A single histidine stands out in this largely acidic site, on a helix beside an exposed strand. The target is an HMA domain-containing protein from Rubinisphaera, possibly just one domain of it.

Target sequence: MLRSLLALSVCLTAASFFATELPAEETVKPTVVHVGEMCGGCANKVHKRFDDDEHVLRVECDIDENTVTFYPASQPYTARYLWVELDEIGKTPTKLIGPDGTFTSEPKK

The starting design, an 83-residue minibinder: GLLKEARRIKIPEREKRIIKRVAKIINPGAKDIYIEFYEINDKPYYLYYRIYFKNGKKRRVSVYYKRKPSFREILLTIARSLA

Backbone model:
Amino acid sequence: MLRSLLALSVCLTAASFFATELPAEETVKPTVVHVGEMCGGCANKVHKRFDDDEHVLRVECDIDENTVTFYPASQPYTARYLWVELDEIGKTPTKLIGPDGTFTSEPKK
Amino acid sequence: GLLKEARRIKIPEREKRIIKRVAKIINPGAKDIYIEFYEINDKPYYLYYRIYFKNGKKRRVSVYYKRKPSFREILLTIARSLA
Repeated sequence: MLRSLLALSVCLTAASFFATELPAEETVKPTVVHVGEMCGGCANKVHKRFDDDEHVLRVECDIDENTVTFYPASQPYTARYLWVELDEIGKTPTKLIGPDGTFTSEPKK
Repeated sequence: GLLKEARRIKIPEREKRIIKRVAKIINPGAKDIYIEFYEINDKPYYLYYRIYFKNGKKRRVSVYYKRKPSFREILLTIARSLA
């Protein structure tokens, strides 16, 4: 009886832990934007623009690959939104790869 | 700029070892990983990591999280960059 109660408790704890570790945003498709040059200062500009952005859940800057990866919030950005906003802060995109397709120039939408 | 009031959060050595082991499994070209993790005054969290590859290349990545990431989230973030 005691061993059965301990086994049940472990299963319930594991299920609870599993449910809290996989938030929905981890399963959504990111958007990867290639930019001409990414440096430490450039990464700070990107983070400053997007860290409070309601359409963006997370931003990842890869300095050596010259990419910015965006994860969408519940009311997500569009491809055009990311392109235009990056261009405005001086990080003009060269290529954008997202759920709406791949773009090598400013998206229409 | 954004890091002027950042406080470094120490990642336990056991967790660092797990990250390094998983990294080498996913990408056998990975040699080592350097990690910094910070809490910023207004609750964004900053993860910086550098992956060293056996071929001498490196990748430097910075990530902001709007809420504190779990160890699993940090591990998945790094693992995705290696795939």

Every structure here is computed, and every verdict on binding comes from a prediction about the interface, with nothing measured.

The histidine is the target's His47. The binder's third strand runs past it, pairing backbone to backbone with the target's Val59, Cys61 and Ile63, while the binder's second helix faces the target's Glu21, Glu25 and Glu26. All mutations are in the binder, and each candidate is compared with the working design, the best so far.

Is it neutral for binding to change glutamate 5 to histidine and valine 63 to glycine? No, it is predicted to help. Loop position 5 makes no steady contact either way. On the third strand, glycine gives up valine's packing against the target's Arg58 and Glu60, but the binder's Tyr65 and Thr77 gain hydrogen bonds to those residues, which may compensate. This becomes the working design.

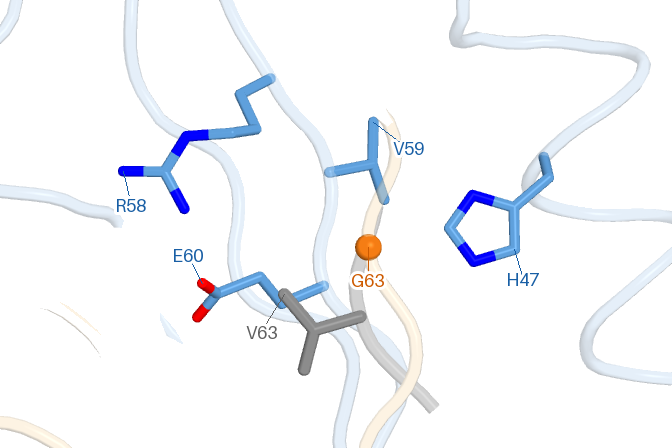
Valine 63 to glycine near the target's Arg58 and Glu60, with the old side chain gray, the new one orange and target residues blue. Dashes in these pictures mark polar contacts in a single prediction; the description keeps to bonds found in a majority of the models.

Is binding impaired by arginine 72 to leucine with glutamate 73 to asparagine? No, the model has it roughly preserved. On the second helix, leucine rests against the target's Phe18 and Glu21 as arginine did. Asparagine removes a negative charge near the target's Glu26 and touches Pro23, but both newly gained hydrogen bonds disappear. The working design stays.

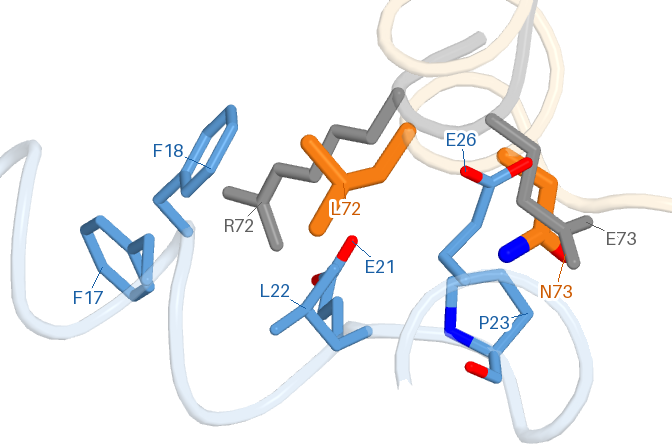
Arginine 72 to leucine and glutamate 73 to asparagine, by the target's Phe18, Glu21, Pro23 and Glu26.

Would dropping lysine 58 to glutamate with glutamate 73 to asparagine mean missing a better binder? No, predicted binding declines. Asn73 now hydrogen bonds to the target's Glu25, while third-strand position 58 only grazes the target's Asp64 before and after. Swapping a positive charge for a negative one beside that aspartate may be the cost.

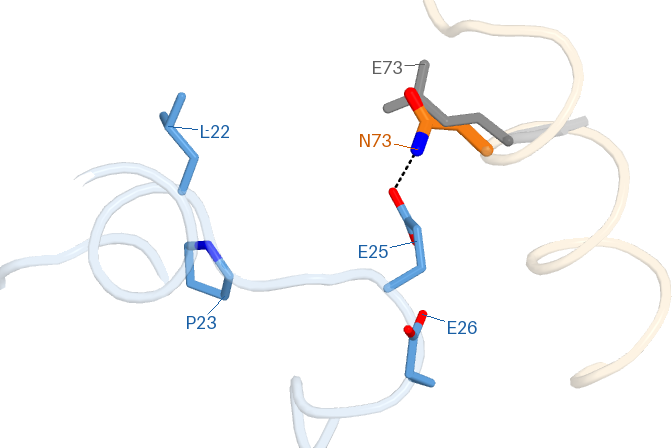
Glutamate 73 to asparagine near the target's Glu25 and Glu26.

Does arginine 59 to glutamine with glutamate 73 to methionine affect binding? It seems to: modelled binding weakens. Methionine lies against the target's Glu25 and Glu26 without repelling them. On the third strand, however, glutamine replaces a salt bridge to the target's Asp62 with a hydrogen bond, probably a poorer match for an acidic patch.

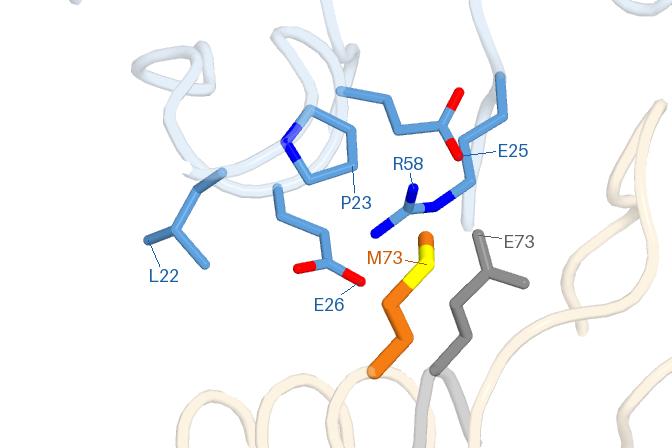
Glutamate 73 to methionine beside the target's Glu25 and Glu26.

Are isoleucine 26 to methionine and tyrosine 64 to glutamate neutral together? No, they are predicted to be very harmful, and the binder cannot be placed reliably. Ile26, in the first helix, has no lasting target contact, whereas Tyr64 on the third strand covers the target's His47 and Asp51. Glutamate there would plausibly shed packing and repel the aspartate.

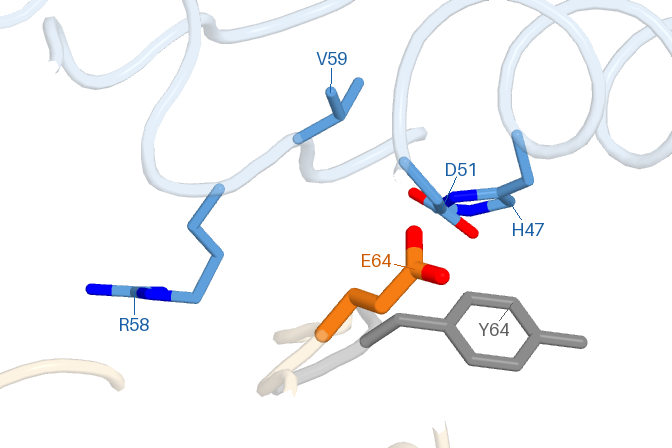
Tyrosine 64 to glutamate, overlaid on the earlier pose near the target's His47 and Asp51.

Does binding suffer from serine 62 to tyrosine with tyrosine 65 to phenylalanine? Yes, severely in the prediction, which finds no convincing arrangement. In the working design these third-strand side chains hydrogen bond to the target's His47 and Arg58, respectively. Phenylalanine lacks the necessary hydroxyl, and a ring at 62 may crowd the paired strands.

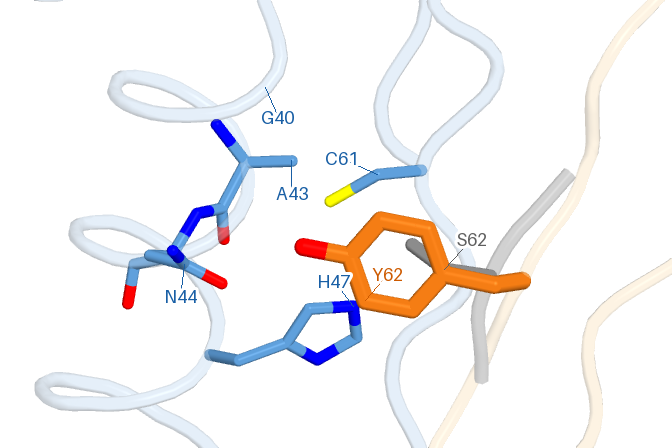
Serine 62 to tyrosine, overlaid on the earlier pose by the target's His47 and Cys61.

Would skipping arginine 72 to asparagine with leucine 75 to isoleucine overlook an improvement? No, expected binding falls sharply and the docking becomes uncertain. Both original helix residues lean on the target's Phe18. Short, polar asparagine and isoleucine, which branches near the backbone, may cover that ring poorly.

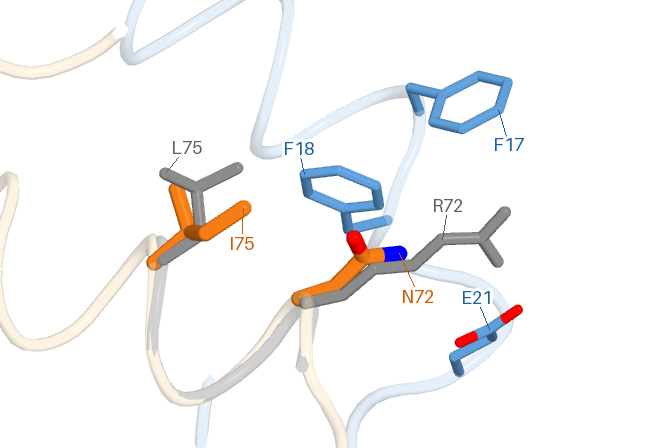
Arginine 72 to asparagine and leucine 75 to isoleucine, overlaid on the earlier pose near the target's Phe18 and Glu21.

Do glycine 63 to lysine and arginine 80 to tryptophan make a difference? They appear to: computed binding is far weaker, with no dependable pose. Tryptophan would remove a positive charge from the second helix near the target's Arg58, but lysine would add one near that same residue, where glycine makes little contact. Either bulky replacement could be responsible.

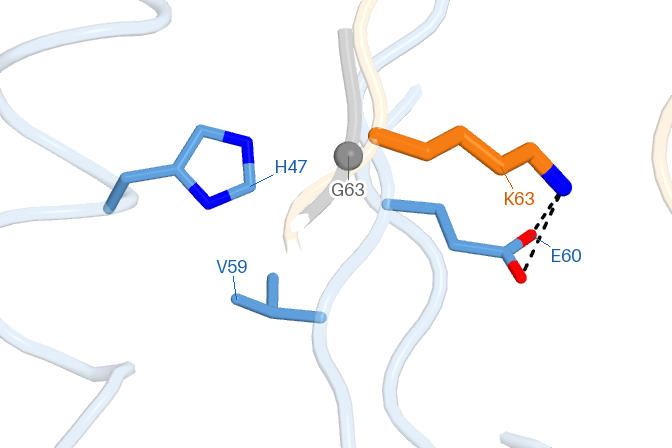
Glycine 63 to lysine near the target's His47, Val59 and Glu60.

Is binding indifferent to arginine 59 to glutamate with arginine 67 to asparagine? No, the prediction is much worse and gives no trustworthy complex. The loop residue Arg67 only brushes the target's Pro23. Reversing the charge at 59 is the likelier cause, since it would turn the salt bridge with the target's Asp62 into repulsion.

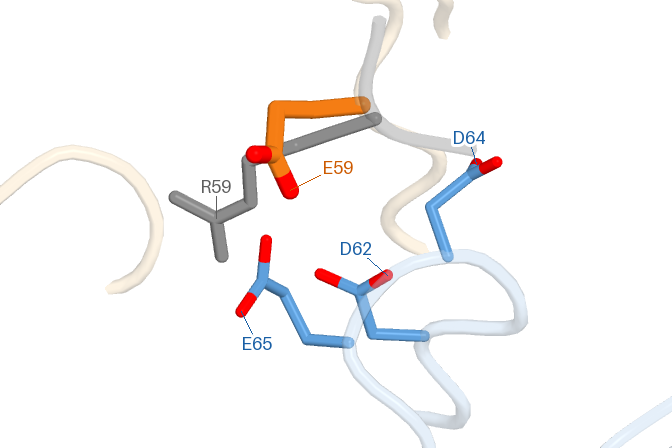
Arginine 59 to glutamate, overlaid on the earlier pose by the target's Asp62, Asp64 and Glu65.

Is binding impaired by glycine 63 to valine with tyrosine 64 to leucine? Not at all; it is predicted to be greatly enhanced. The restored valine packs against the target's Arg58 and Glu60. Leucine keeps tyrosine's contacts with the target's His47 and Asp51 and adds a backbone hydrogen bond to Val59, while the binder's Leu2 and Tyr46 also settle against His47. Valine's preference for strands and leucine's smaller bulk may together allow a closer fit. This is the new working design.

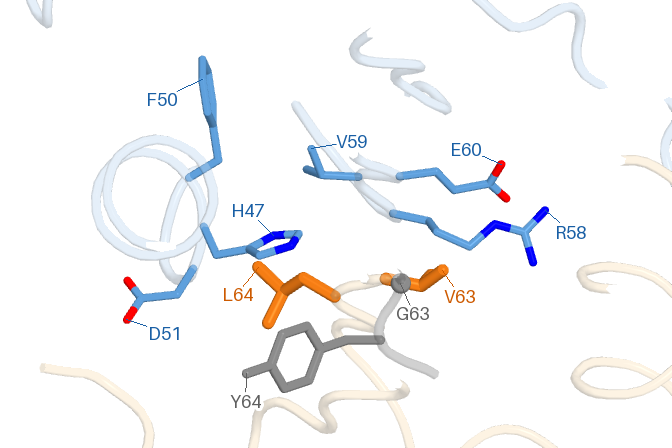
Glycine 63 to valine and tyrosine 64 to leucine, among the target's His47, Asp51, Arg58, Val59 and Glu60.

Would leaving out serine 62 to tyrosine with leucine 64 to tyrosine forfeit a better binder? No, modelled binding drops steeply. Tyr62 reaches the target's Gly40, Ala43 and Ile63 but loses both hydrogen bonds to His47. Tyr64 adds a hydrogen bond to the backbone of the target's Asp51, yet the binder's Lys66 loses its backbone pairing with the target's Leu57. Two large rings may disturb the strand's fit.

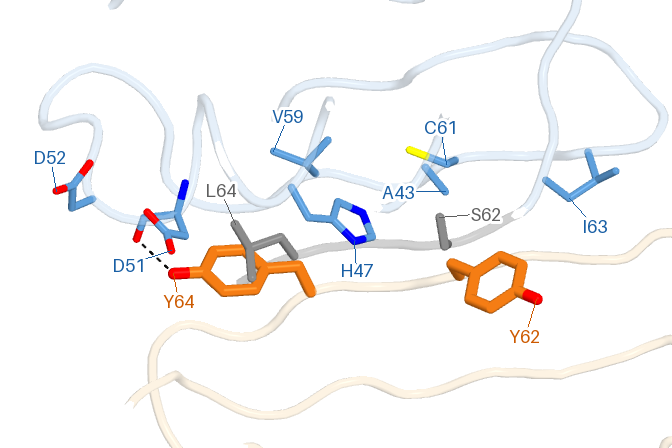
Serine 62 to tyrosine and leucine 64 to tyrosine, around the target's Ala43, His47 and Asp51.

Does arginine 59 to leucine with threonine 77 to serine alter binding? It seems to: predicted binding weakens greatly. Helix position 77 has little contact either way. Leucine cannot form the salt bridge to the target's Asp62 and scarcely reaches the acidic patch, which probably explains much of the loss.

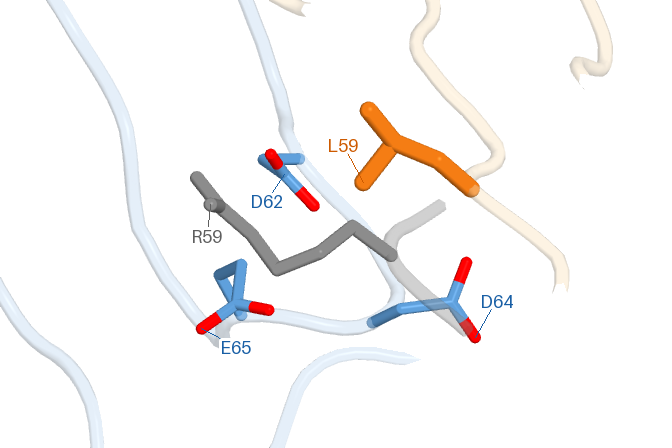
Arginine 59 to leucine facing the target's Asp62, Asp64 and Glu65.

Is serine 62 to alanine with arginine 72 to leucine a neutral change? Yes, about neutral in the model. Alanine loses the hydroxyl's bond to the target's His47 but keeps the backbone bonds to His47 and Cys61. Leu72 gives up arginine's contact with the target's Phe17 and its salt bridge to Glu21. These side-chain contacts look dispensable, and the working design stands.

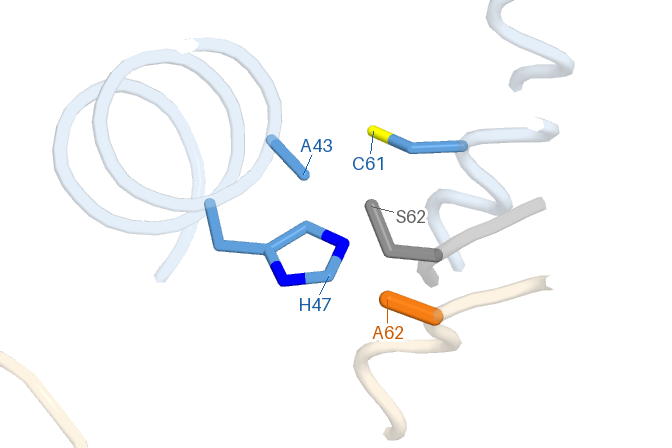
Serine 62 to alanine by the target's Ala43, His47 and Cys61.

Is binding hurt by arginine 59 to histidine with tyrosine 65 to histidine? Yes, badly, according to the prediction. His65 still rests on the target's Arg58, and His59 hydrogen bonds to the target's Glu65. But histidine is shorter than arginine and mostly uncharged, and the missing salt bridge to the target's Asp62 is again the suspect.

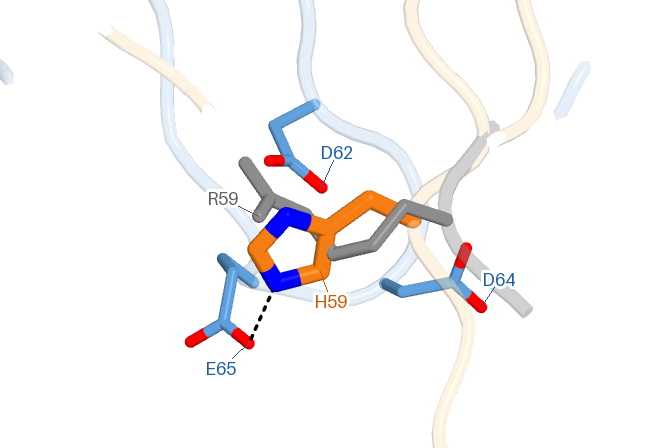
Arginine 59 to histidine near the target's Asp62 and Glu65.

Would discarding leucine 2 to valine with arginine 59 to tyrosine mean missing a gain? No, expected binding is far poorer, and the binder shifts position. In the opening loop, the shorter valine loses leucine's hold on the target's His47 and Lys48. Tyrosine hardly meets the target's Asp62, Asp64 or Glu65, so both mutations may contribute.

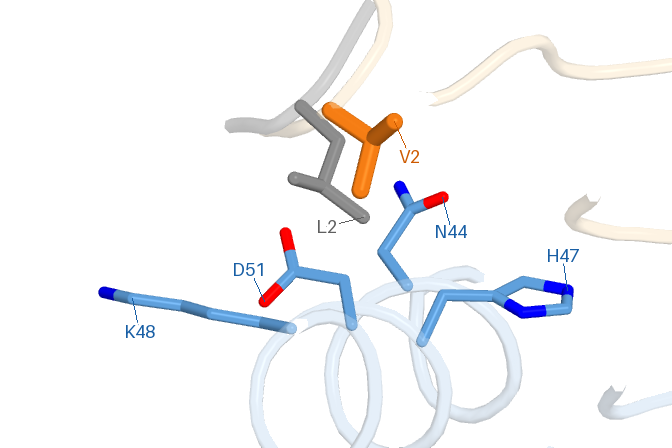
Leucine 2 to valine near the target's His47 and Lys48.

Does proline 44 to leucine with serine 62 to alanine affect binding? It seems to: computed binding improves. On the second strand, leucine packs against the target's Asp51, which proline only skims, and the binder's Lys66 gains a hydrogen bond to the backbone of the target's Phe50. Ala62 again keeps its backbone bonds. Since it appeared earlier in a neutral pair, Leu44 may be the contributor, though neither is tested alone. Both are kept.

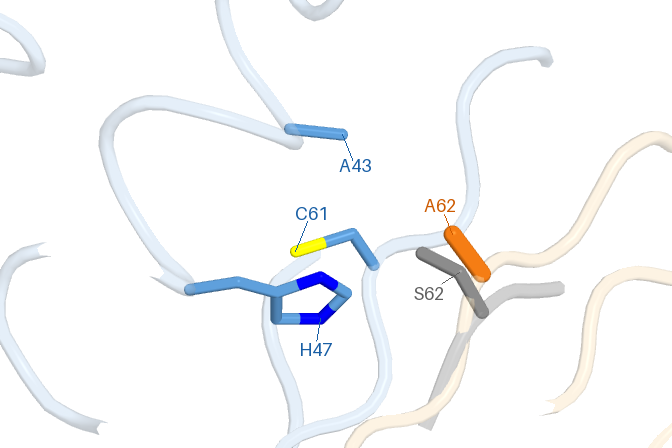
Serine 62 to alanine beside the target's His47 and Cys61.

This last candidate is the best overall, predicted to bind far better than the start, with a confidently modelled interface. It carries His5, Leu44, Ala62 and Leu64.

Final sequence: GLLKHARRIKIPEREKRIIKRVAKIINPGAKDIYIEFYEINDKLYYLYYRIYFKNGKKRRVAVLYKRKPSFREILLTIARSLA

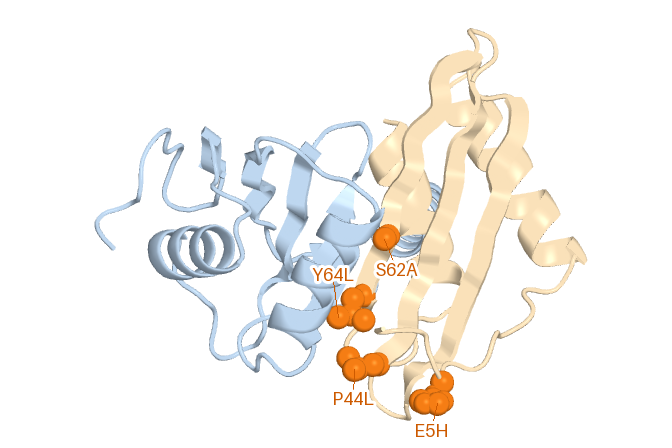
The final complex, with the target pale blue, the binder pale orange and side chains that differ from the start as orange spheres.

The predictions favor a binder whose strand pairs with the target's Leu57, Val59, Cys61 and Ile63. Along that binder strand they prefer arginine at 59 for the target's Asp62, a small residue at 62, and valine and leucine together at 63 and 64. Arg60, bridging to the target's Asp64, and Lys66, bonding to the target's backbone, support the pairing but are never varied. Nonpolar contact around the target's His47 and Asp51 also appears welcome, supplied by the binder's Leu2, Leu44, Tyr46 and Leu64.

On the binder's second helix, position 72 tolerates arginine or leucine, and removing the negative charge at 73 brings no predicted gain in the pairs tried. With the caution that mutations always come in pairs, the predictions argue against replacing the binder's Arg59, putting tyrosine at 62, or placing glutamate at 58 or 64, next to the target's aspartates.